A binder for this site on a NUDIX domain-containing protein from an unclassified Wolbachia faces a mixed chemical problem. Tyrosine rings and aliphatic side chains lie among charged and polar groups, many on loops, and covering the greasy parts risks stripping water from the polar ones. All structures and outcomes here came from prediction, and no affinity was measured.

Target sequence: MNNNRHKVHVSVNLLLIKENSVLLSLRHNTELSGNCWGLIAGHLEPEESVTSAMIREAKEELEIDIKKSDLNFTSIIHYPHKPDYIDFFFKCCKWHNEIKNMEPNKCRELRFFNISNLPGNIVQYMKQGIECFESGIILSEIGW

The starting design was an 84-residue minibinder: MDYELTDEEKEEVVRILDDLAEGRISAEEARERLLELARRNPELREDVQEIMIQWIRMMGVNDLFAFVDEFDEEYDLREAQRRQ

Structure prediction before any mutation:
């Protein structure tokens, strides 16, 4: 395998939808100057598909089970630089088990927010993913 | 010692970017401070770049990707001059 090929970061981000609301997590990020609301999300790991990664992150962070058939791809956002980011977004309206905060040392609160009234301190690329879902924009290339 | 940014240095990168975005410091001053952090070891360049990119994505200040390009250009220029 050719090890000098361009490498990228891949994230998976969950639009967990109940009625007109999306689940957000209030987390501390070292790349920000305070706590911000964000989607349930994580990085792609070796030997995973993007849908497997999304299901894994939902289980790890929320203790819920999501069938692959209930996970719907909505959009990709591609951000530039070295390495660049490819952010996948998936919608899910049906899951099993009660939502639990499985990472209480990192997540201070889980809350559903109406999509028309998102908090001002939301991670902005994730807000963009919510907007892409609402507008039906599938591919965004931002900062190119 | 291993050459990695300390937690305090990572927080400083974020503060520099906040100050730049709010107009509290010039782009030249921000670039110089970031280059100083990256100068200790070539491997630290990647750490500084990653924090900048993540901060831009998370804050939504997408016009600052040009600042990252300028940082990279100046870093490469200084490395080329050092080899001479």
């Amino acid at each position: 395998m050719n090890n000098n090929r361009h490498k990228v970061h891949v994230s998976v981000n969950l639009l967990l939808i109940k009625e007109n609301s999306v689940l957000l997590s209030l987390r501390h990020n070292t790349e920000l100057s305070g706590n911000c609301w964000g989607l349930i999300a994580g990085h792609l790991e070796p030997e995973e598909s993007v849908t497997s990664a999304m299901i894994r992150e939902a289980k790890e962070e929320l203790e819920i089970d999501i069938k692959k058939s209930d996970l719907n791809f909505t959009s990709i956002i591609h951000y530039p630089h070295k390495p660049d980011y490819i952010d996948f977004f998936f919608k899910c309206c049906k899951w099993h088990n009660e939502i639990k905060n499985m990472e209480p040392n990192k997540c201070r609160e889980l809350r559903f927010f109406n999509i028309s009234n998102l908090p001002g301190n939301i991670v902005q690329y994730m807000k963009q993913g919510i907007e892409c879902f609402e507008s039906g924009i599938i591919l965004s290339e931002i900062g190119w | 010692m291993d050459y990695e940014l300390t937690d305090e240095e990572k927080e400083e990168v974020v503060r520099i970017l906040d100050d730049l975005a709010e107009g509290r410091i010039s782009a030249e001053e921000a670039r110089e401070r970031l280059l100083e952090l990256a100068r200790r070891n070539p491997e630290l360049r990647e750490d500084v770049q990653e924090i900048m990119i993540q901060w831009i994505r998370m804050m939504g200040v997408n016009d600052l990707f040009a600042f990252v390009d300028e940082f990279d250009e100046e870093y490469d220029l200084r490395e080329a001059q050092r080899r001479q």

Each step modified the current lead, initially this design. Substituted residues always belong to the binder, and their contact partners to the target.

## Step 1: R57→D + F65→Y

R57, on binder helix 3, lay against target Y79, Y85 and Y125, formed a salt bridge with D87, and hydrogen-bonded backbone to backbone with Y125. F65, on helix 4, rested on Y79, P80, H81 and G143, with a backbone hydrogen bond to H81.

The variant showed far poorer predicted binding and had no reliable pose. Aspartate may have repelled target D87, though the tyrosine could also have contributed.

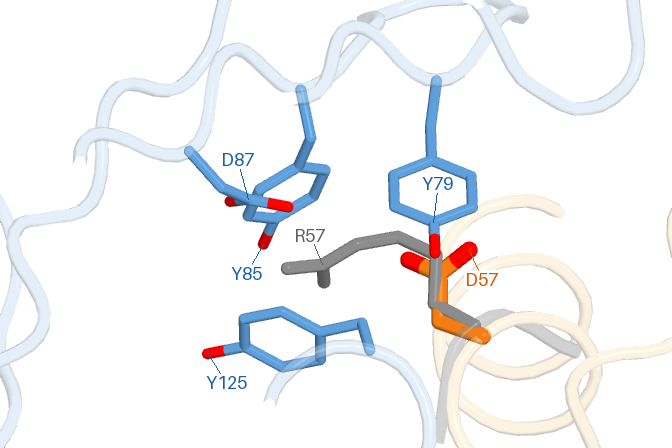
R57→D laid onto the earlier pose near target Y79, Y85, D87 and Y125, with the old side chain gray, the new one orange and target residues blue. Throughout, dashed lines are the polar contacts of just the one model drawn; only those that persist from model to model count as bonds in the text.

## Step 2: D18→P + F65→R + D72→I

Besides replacing the F65 ring, this step changed D18 and D72, which grazed target S33 and H81, respectively.

It was classed as strongly affinity-reducing in prediction, with no dependable placement. Proline could have disrupted helix 1, and arginine may have suited the ring's nonpolar seat poorly.

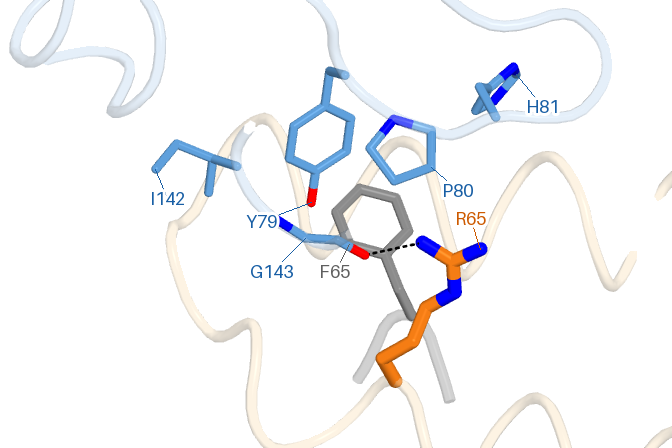
F65→R beside target Y79, P80, H81, I142 and G143.

## Step 3: Q54→Y + R57→G

Q54, a helical turn from R57 and its tyrosine partners, touched target E31 and hydrogen-bonded to Y85.

Predicted binding strength shrank sharply, and no convincing complex emerged. Glycine offers no side chain and destabilizes helices, while tyrosine at 54 may have been too bulky.

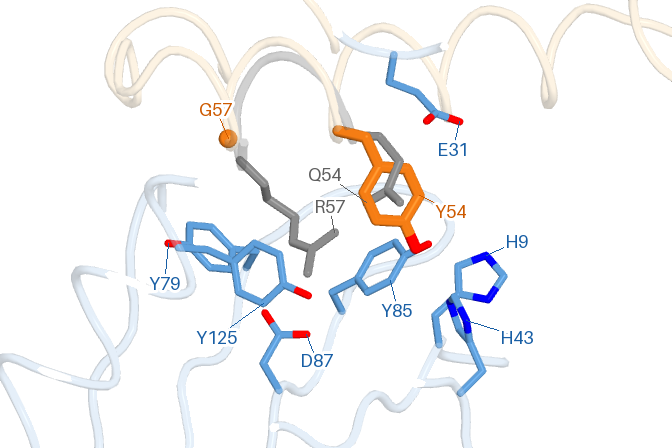
R57→G + Q54→Y laid onto the earlier pose near target E31, Y79, Y85, D87 and Y125.

## Step 4: I53→W + R57→V + D72→Y

I53 leaned on target H81, D72 brushed it, and R57 reached to D87.

Modelled with the target, the variant seemed a much weaker binder, without a settled orientation. Valine probably lacked arginine's reach, and the new rings may have crowded the H81 loop.

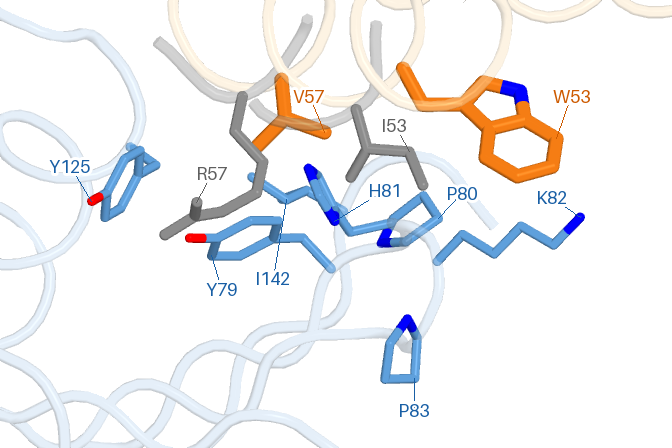
R57→V + I53→W near target Y79, H81, P83 and Y125.

## Step 5: R57→L + F65→N

Both original side chains lay against target Y79.

With these substitutions in the current lead, predicted binding was greatly weakened and the pose became uncertain. Shortening both may have left Y79 poorly covered.

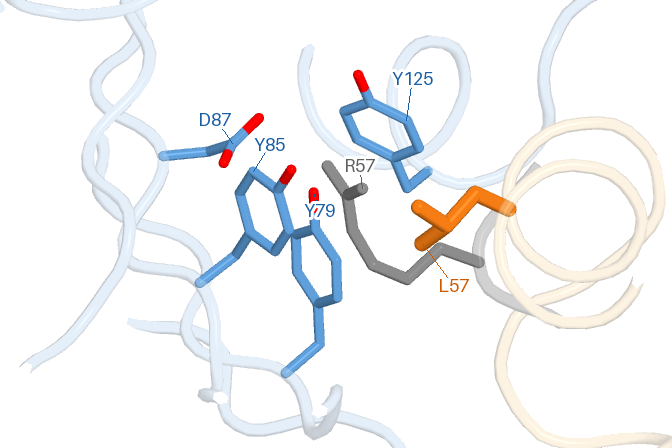
R57→L among target Y79, Y85, D87 and Y125.

## Step 6: I53→V + R57→W

This step trimmed the isoleucine touching target H81 and replaced the arginine paired with D87.

The variant showed much poorer computed binding and could not be placed reliably. A rigid indole may not have fitted where a flexible chain had run.

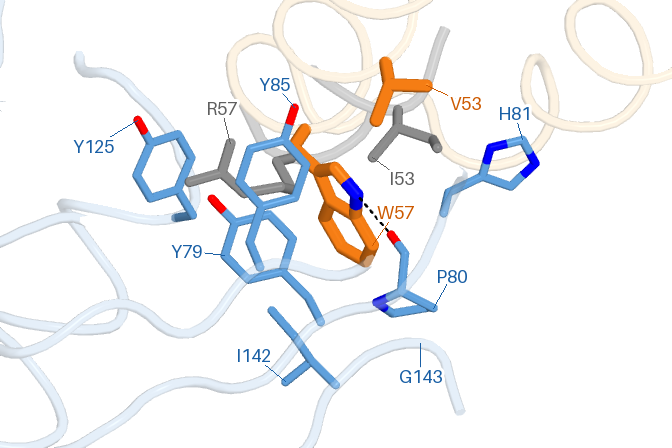
R57→W + I53→V near target Y79, H81, Y85 and Y125.

## Step 7: Q54→E + F65→V

Q54 contacted target E31 and Y85, and F65 spanned Y79, P80, H81 and G143.

The pair was predicted to be affinity-reducing. E54 kept the Y85 hydrogen bond but touched L32 instead of E31, perhaps avoiding the like charge. V65 reached only P80 and G143, and a new salt bridge from binder D72 to target K82 apparently did not compensate.

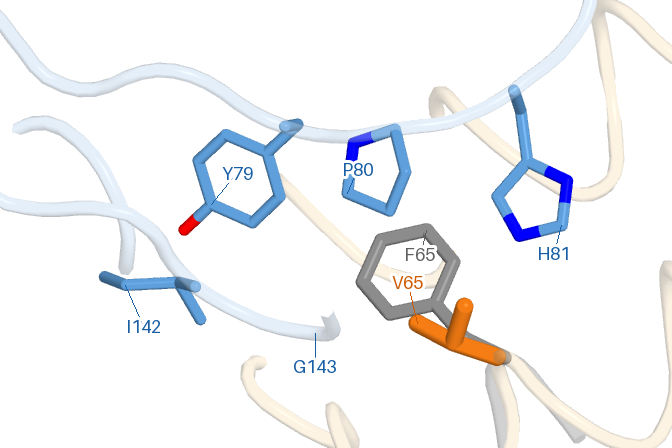
F65→V beside target Y79, P80, H81, I142 and G143.

## Step 8: R57→M + M58→I

Next to R57 and its salt bridge, M58 packed against target L32, V123 and Y125, with a backbone hydrogen bond to Q124.

Predicted binding strength persisted at about the same level, and the lead stayed unchanged. In a shifted pose, M57 touched Y79, Y125 and I142, I58 touched L32, S33 and V123, and both backbone bonds survived. The salt bridge was therefore dispensable in this combination, perhaps because methionine mimics arginine's long, unbranched stem.

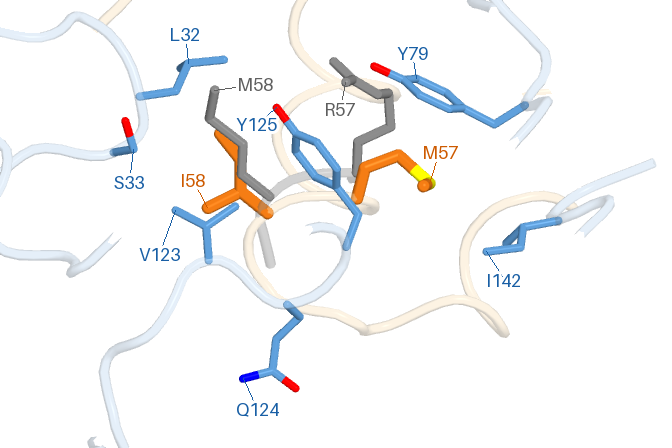
M58→I + R57→M among target L32, S33, Y79, V123, Y125 and I142.

## Step 9: Y3→W + I53→V

Y3, in a binder loop, had no lasting target contact, while I53 touched H81.

In the model the variant seemed a stronger binder, and it became the current lead. V53 touched both H81 and Y85, and binder D72 paired with target K82. The smaller side chain may have let the helix settle differently, but W3, despite making no steady contact, could have helped indirectly. Valine's showing here also pointed to tryptophan as the likelier problem in step 6.

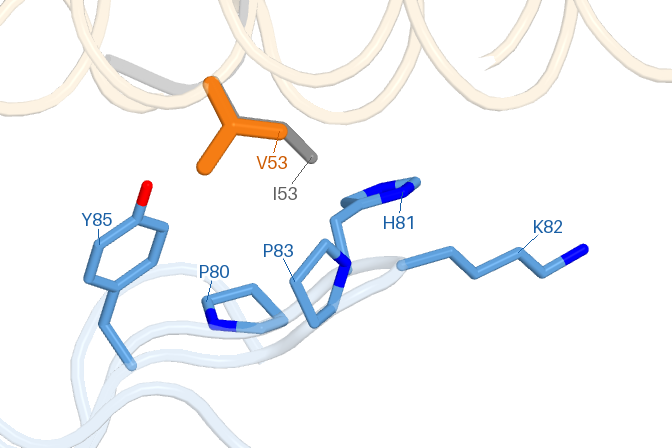
I53→V beside target P80, H81, K82, P83 and Y85.

## Step 10: M1→Q + V53→T + F65→V

M1 grazed target H9, V53 touched H81 and Y85, and F65 covered Y79 and its neighbouring loop.

Introducing these substitutions weakened predicted binding. Q1 made no steady contact, T53 kept Y85 and hydrogen-bonded to the K82 backbone, and binder N62 lost I142. As in step 7, V65 missed Y79, suggesting that valine was too short, although it was never tested alone.

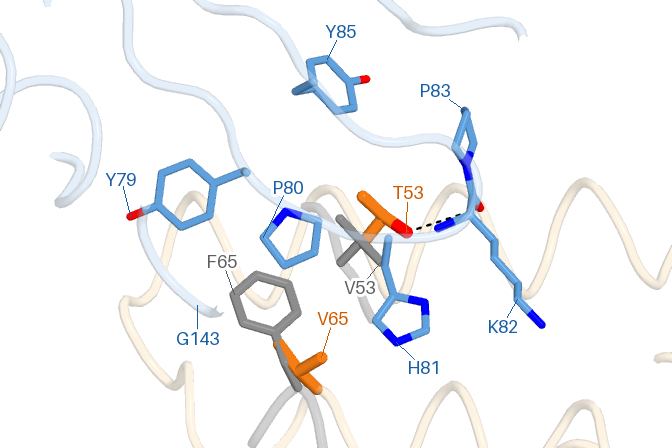
F65→V + V53→T near target Y79, P80, H81, K82 and Y85.

## Step 11: Q54→M + W55→Y + M58→Q

In the current lead, Q54 touched target L32 and hydrogen-bonded to Y85, W55 had no regular partner, and M58 lay on L32 and V123.

The variant showed better predicted binding and was carried forward. Q58 hydrogen-bonded to N29, packed against L32 and C36, and kept the backbone bond to Q124. M54 gave up Y85 and lay on E31, while Y55 brushed L32. Binder W3 and I51 also reached E31, W3 with a hydrogen bond. Glutamine plausibly suited a partly polar pocket, but the gain belonged to the whole set.

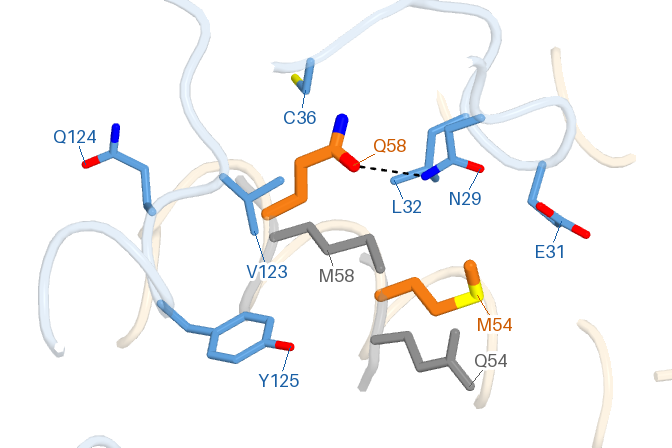
M58→Q + Q54→M among target N29, E31, L32, C36 and Q124.

## Step 12: Y55→L + R57→W + D72→E

Y55 skimmed target L32, while R57 and D72 formed salt bridges with D87 and K82, respectively.

The prediction classed this set as severely affinity-reducing and gave no trustworthy pose. Tryptophan at 57, shared with step 6, was the likeliest cause.

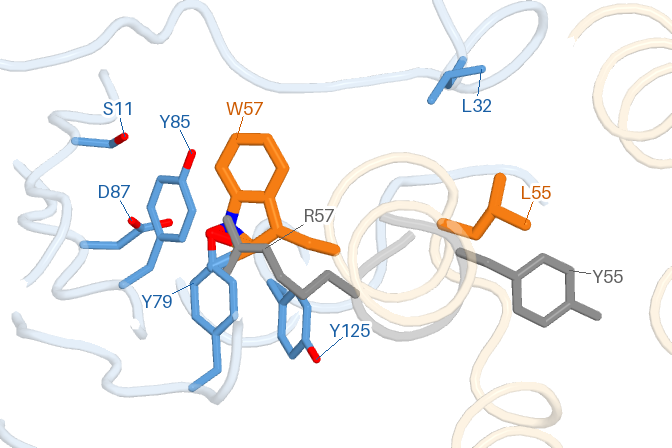
R57→W + Y55→L near target L32, Y79, Y85, D87 and Y125.

## Step 13: R57→Y + D72→S

The old residues paired with target D87 and K82, and R57 also lay against Y85 and Y125.

Expected binding strength fell steeply, leaving the pose unresolved. Neither salt bridge could survive, and a ring may have fitted badly among the target's tyrosines.

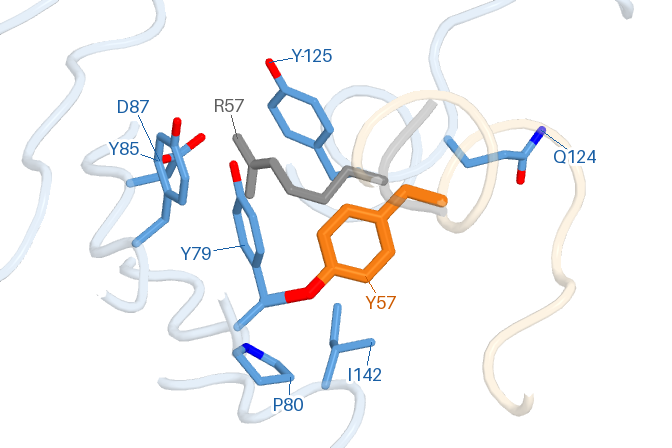
R57→Y near target Y79, Y85, D87 and Y125.

## Step 14: E11→N + R57→A

E11 made only glancing contact with target S33, whereas R57 engaged Y85, D87 and Y125.

The modelled variant appeared a far weaker binder, with no credible placement. Since E11 was peripheral and alanine favors helices, losing the long side chain at 57 was the more plausible explanation.

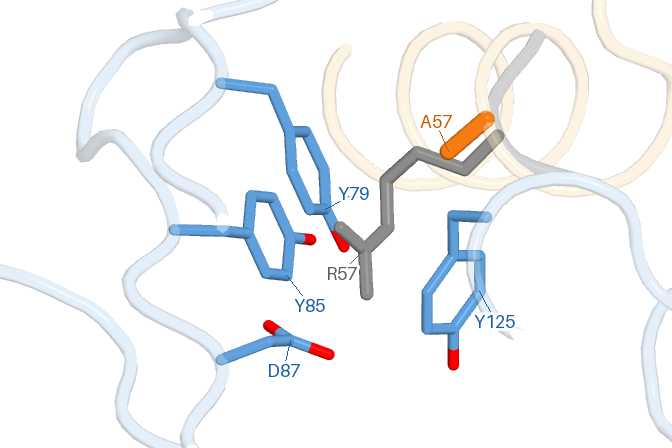
R57→A among target Y79, Y85, D87 and Y125.

## Step 15: I51→L + D69→K

I51 rested on target E31, and D69 hydrogen-bonded to H81.

With both introduced, predicted binding improved, and the variant became the current lead. L51 still touched E31, and K69 packed against H81. Binder V53 and F65 left H81, while E50 and V53 gained P83 and Y55 settled onto L32. Leucine's helix preference or lysine's long chain may have helped, but these contact trades did not clearly explain the gain.

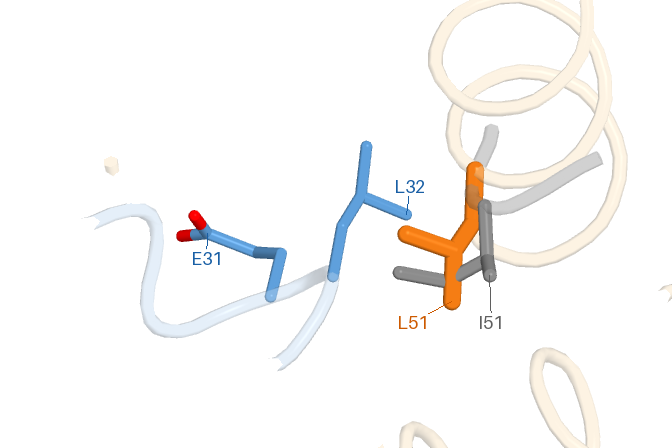
I51→L beside target E31 and L32.

## Step 16: R57→Y + F65→Y

R57 contacted the target's three tyrosines and D87, and F65 lay on Y79, P80 and G143.

The variant showed far poorer predicted binding, without a reliable pose. A ring at 57 was again suspect. Tyrosine at 65 had only appeared alongside an R57 substitution, so its own effect remained unknown.

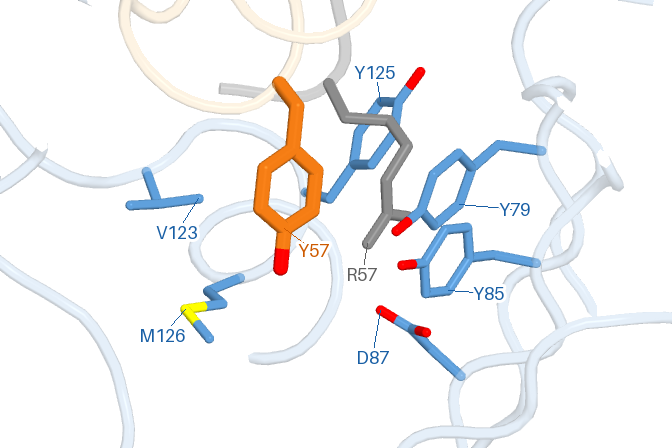
R57→Y near target Y79, Y85, D87 and Y125.

## What the target favors

The best design came from step 15 and carried Y3→W + I51→L + I53→V + Q54→M + W55→Y + M58→Q + D69→K. Its interface was modelled confidently, and its predicted binding far exceeded that of the start.

Final sequence: MDWELTDEEKEEVVRILDDLAEGRISAEEARERLLELARRNPELREDVQELMVMYIRQMGVNDLFAFVKEFDEEYDLREAQRRQ

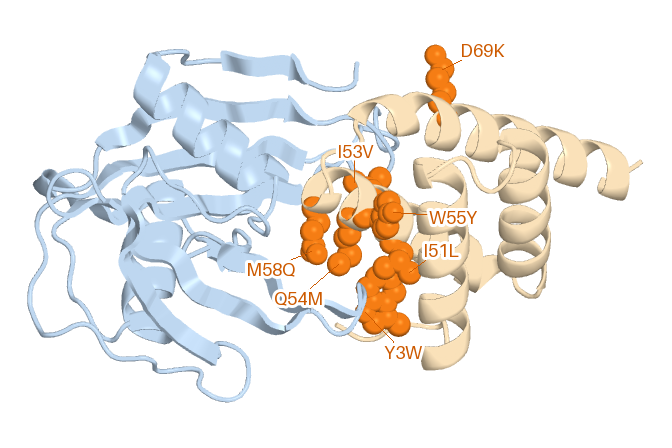
The final complex, with the target pale blue, the binder pale orange and side chains that differ from the start as orange spheres.

The predictions favor a long, flexible side chain at binder position 57, lying against the target's tyrosines. Arginine also pairs with D87, while methionine was tolerated alongside I58. They favor phenylalanine at 65, over target Y79 and P80, and backbone hydrogen bonds from 57 and 58 to Y125 and Q124.

Around this core, the preferred combination placed glutamine at 58 toward target N29, a small hydrophobic residue at 53 against P83 and Y85, and lysine at 69 along H81. Binder W3, L51, M54 and Y55 covered target E31 and L32.

The predictions argue against short, branched, acidic or aromatic residues at 57, smaller or charged ones at 65, and probably proline within a helix. Because every step combined substitutions, these preferences remain inferences.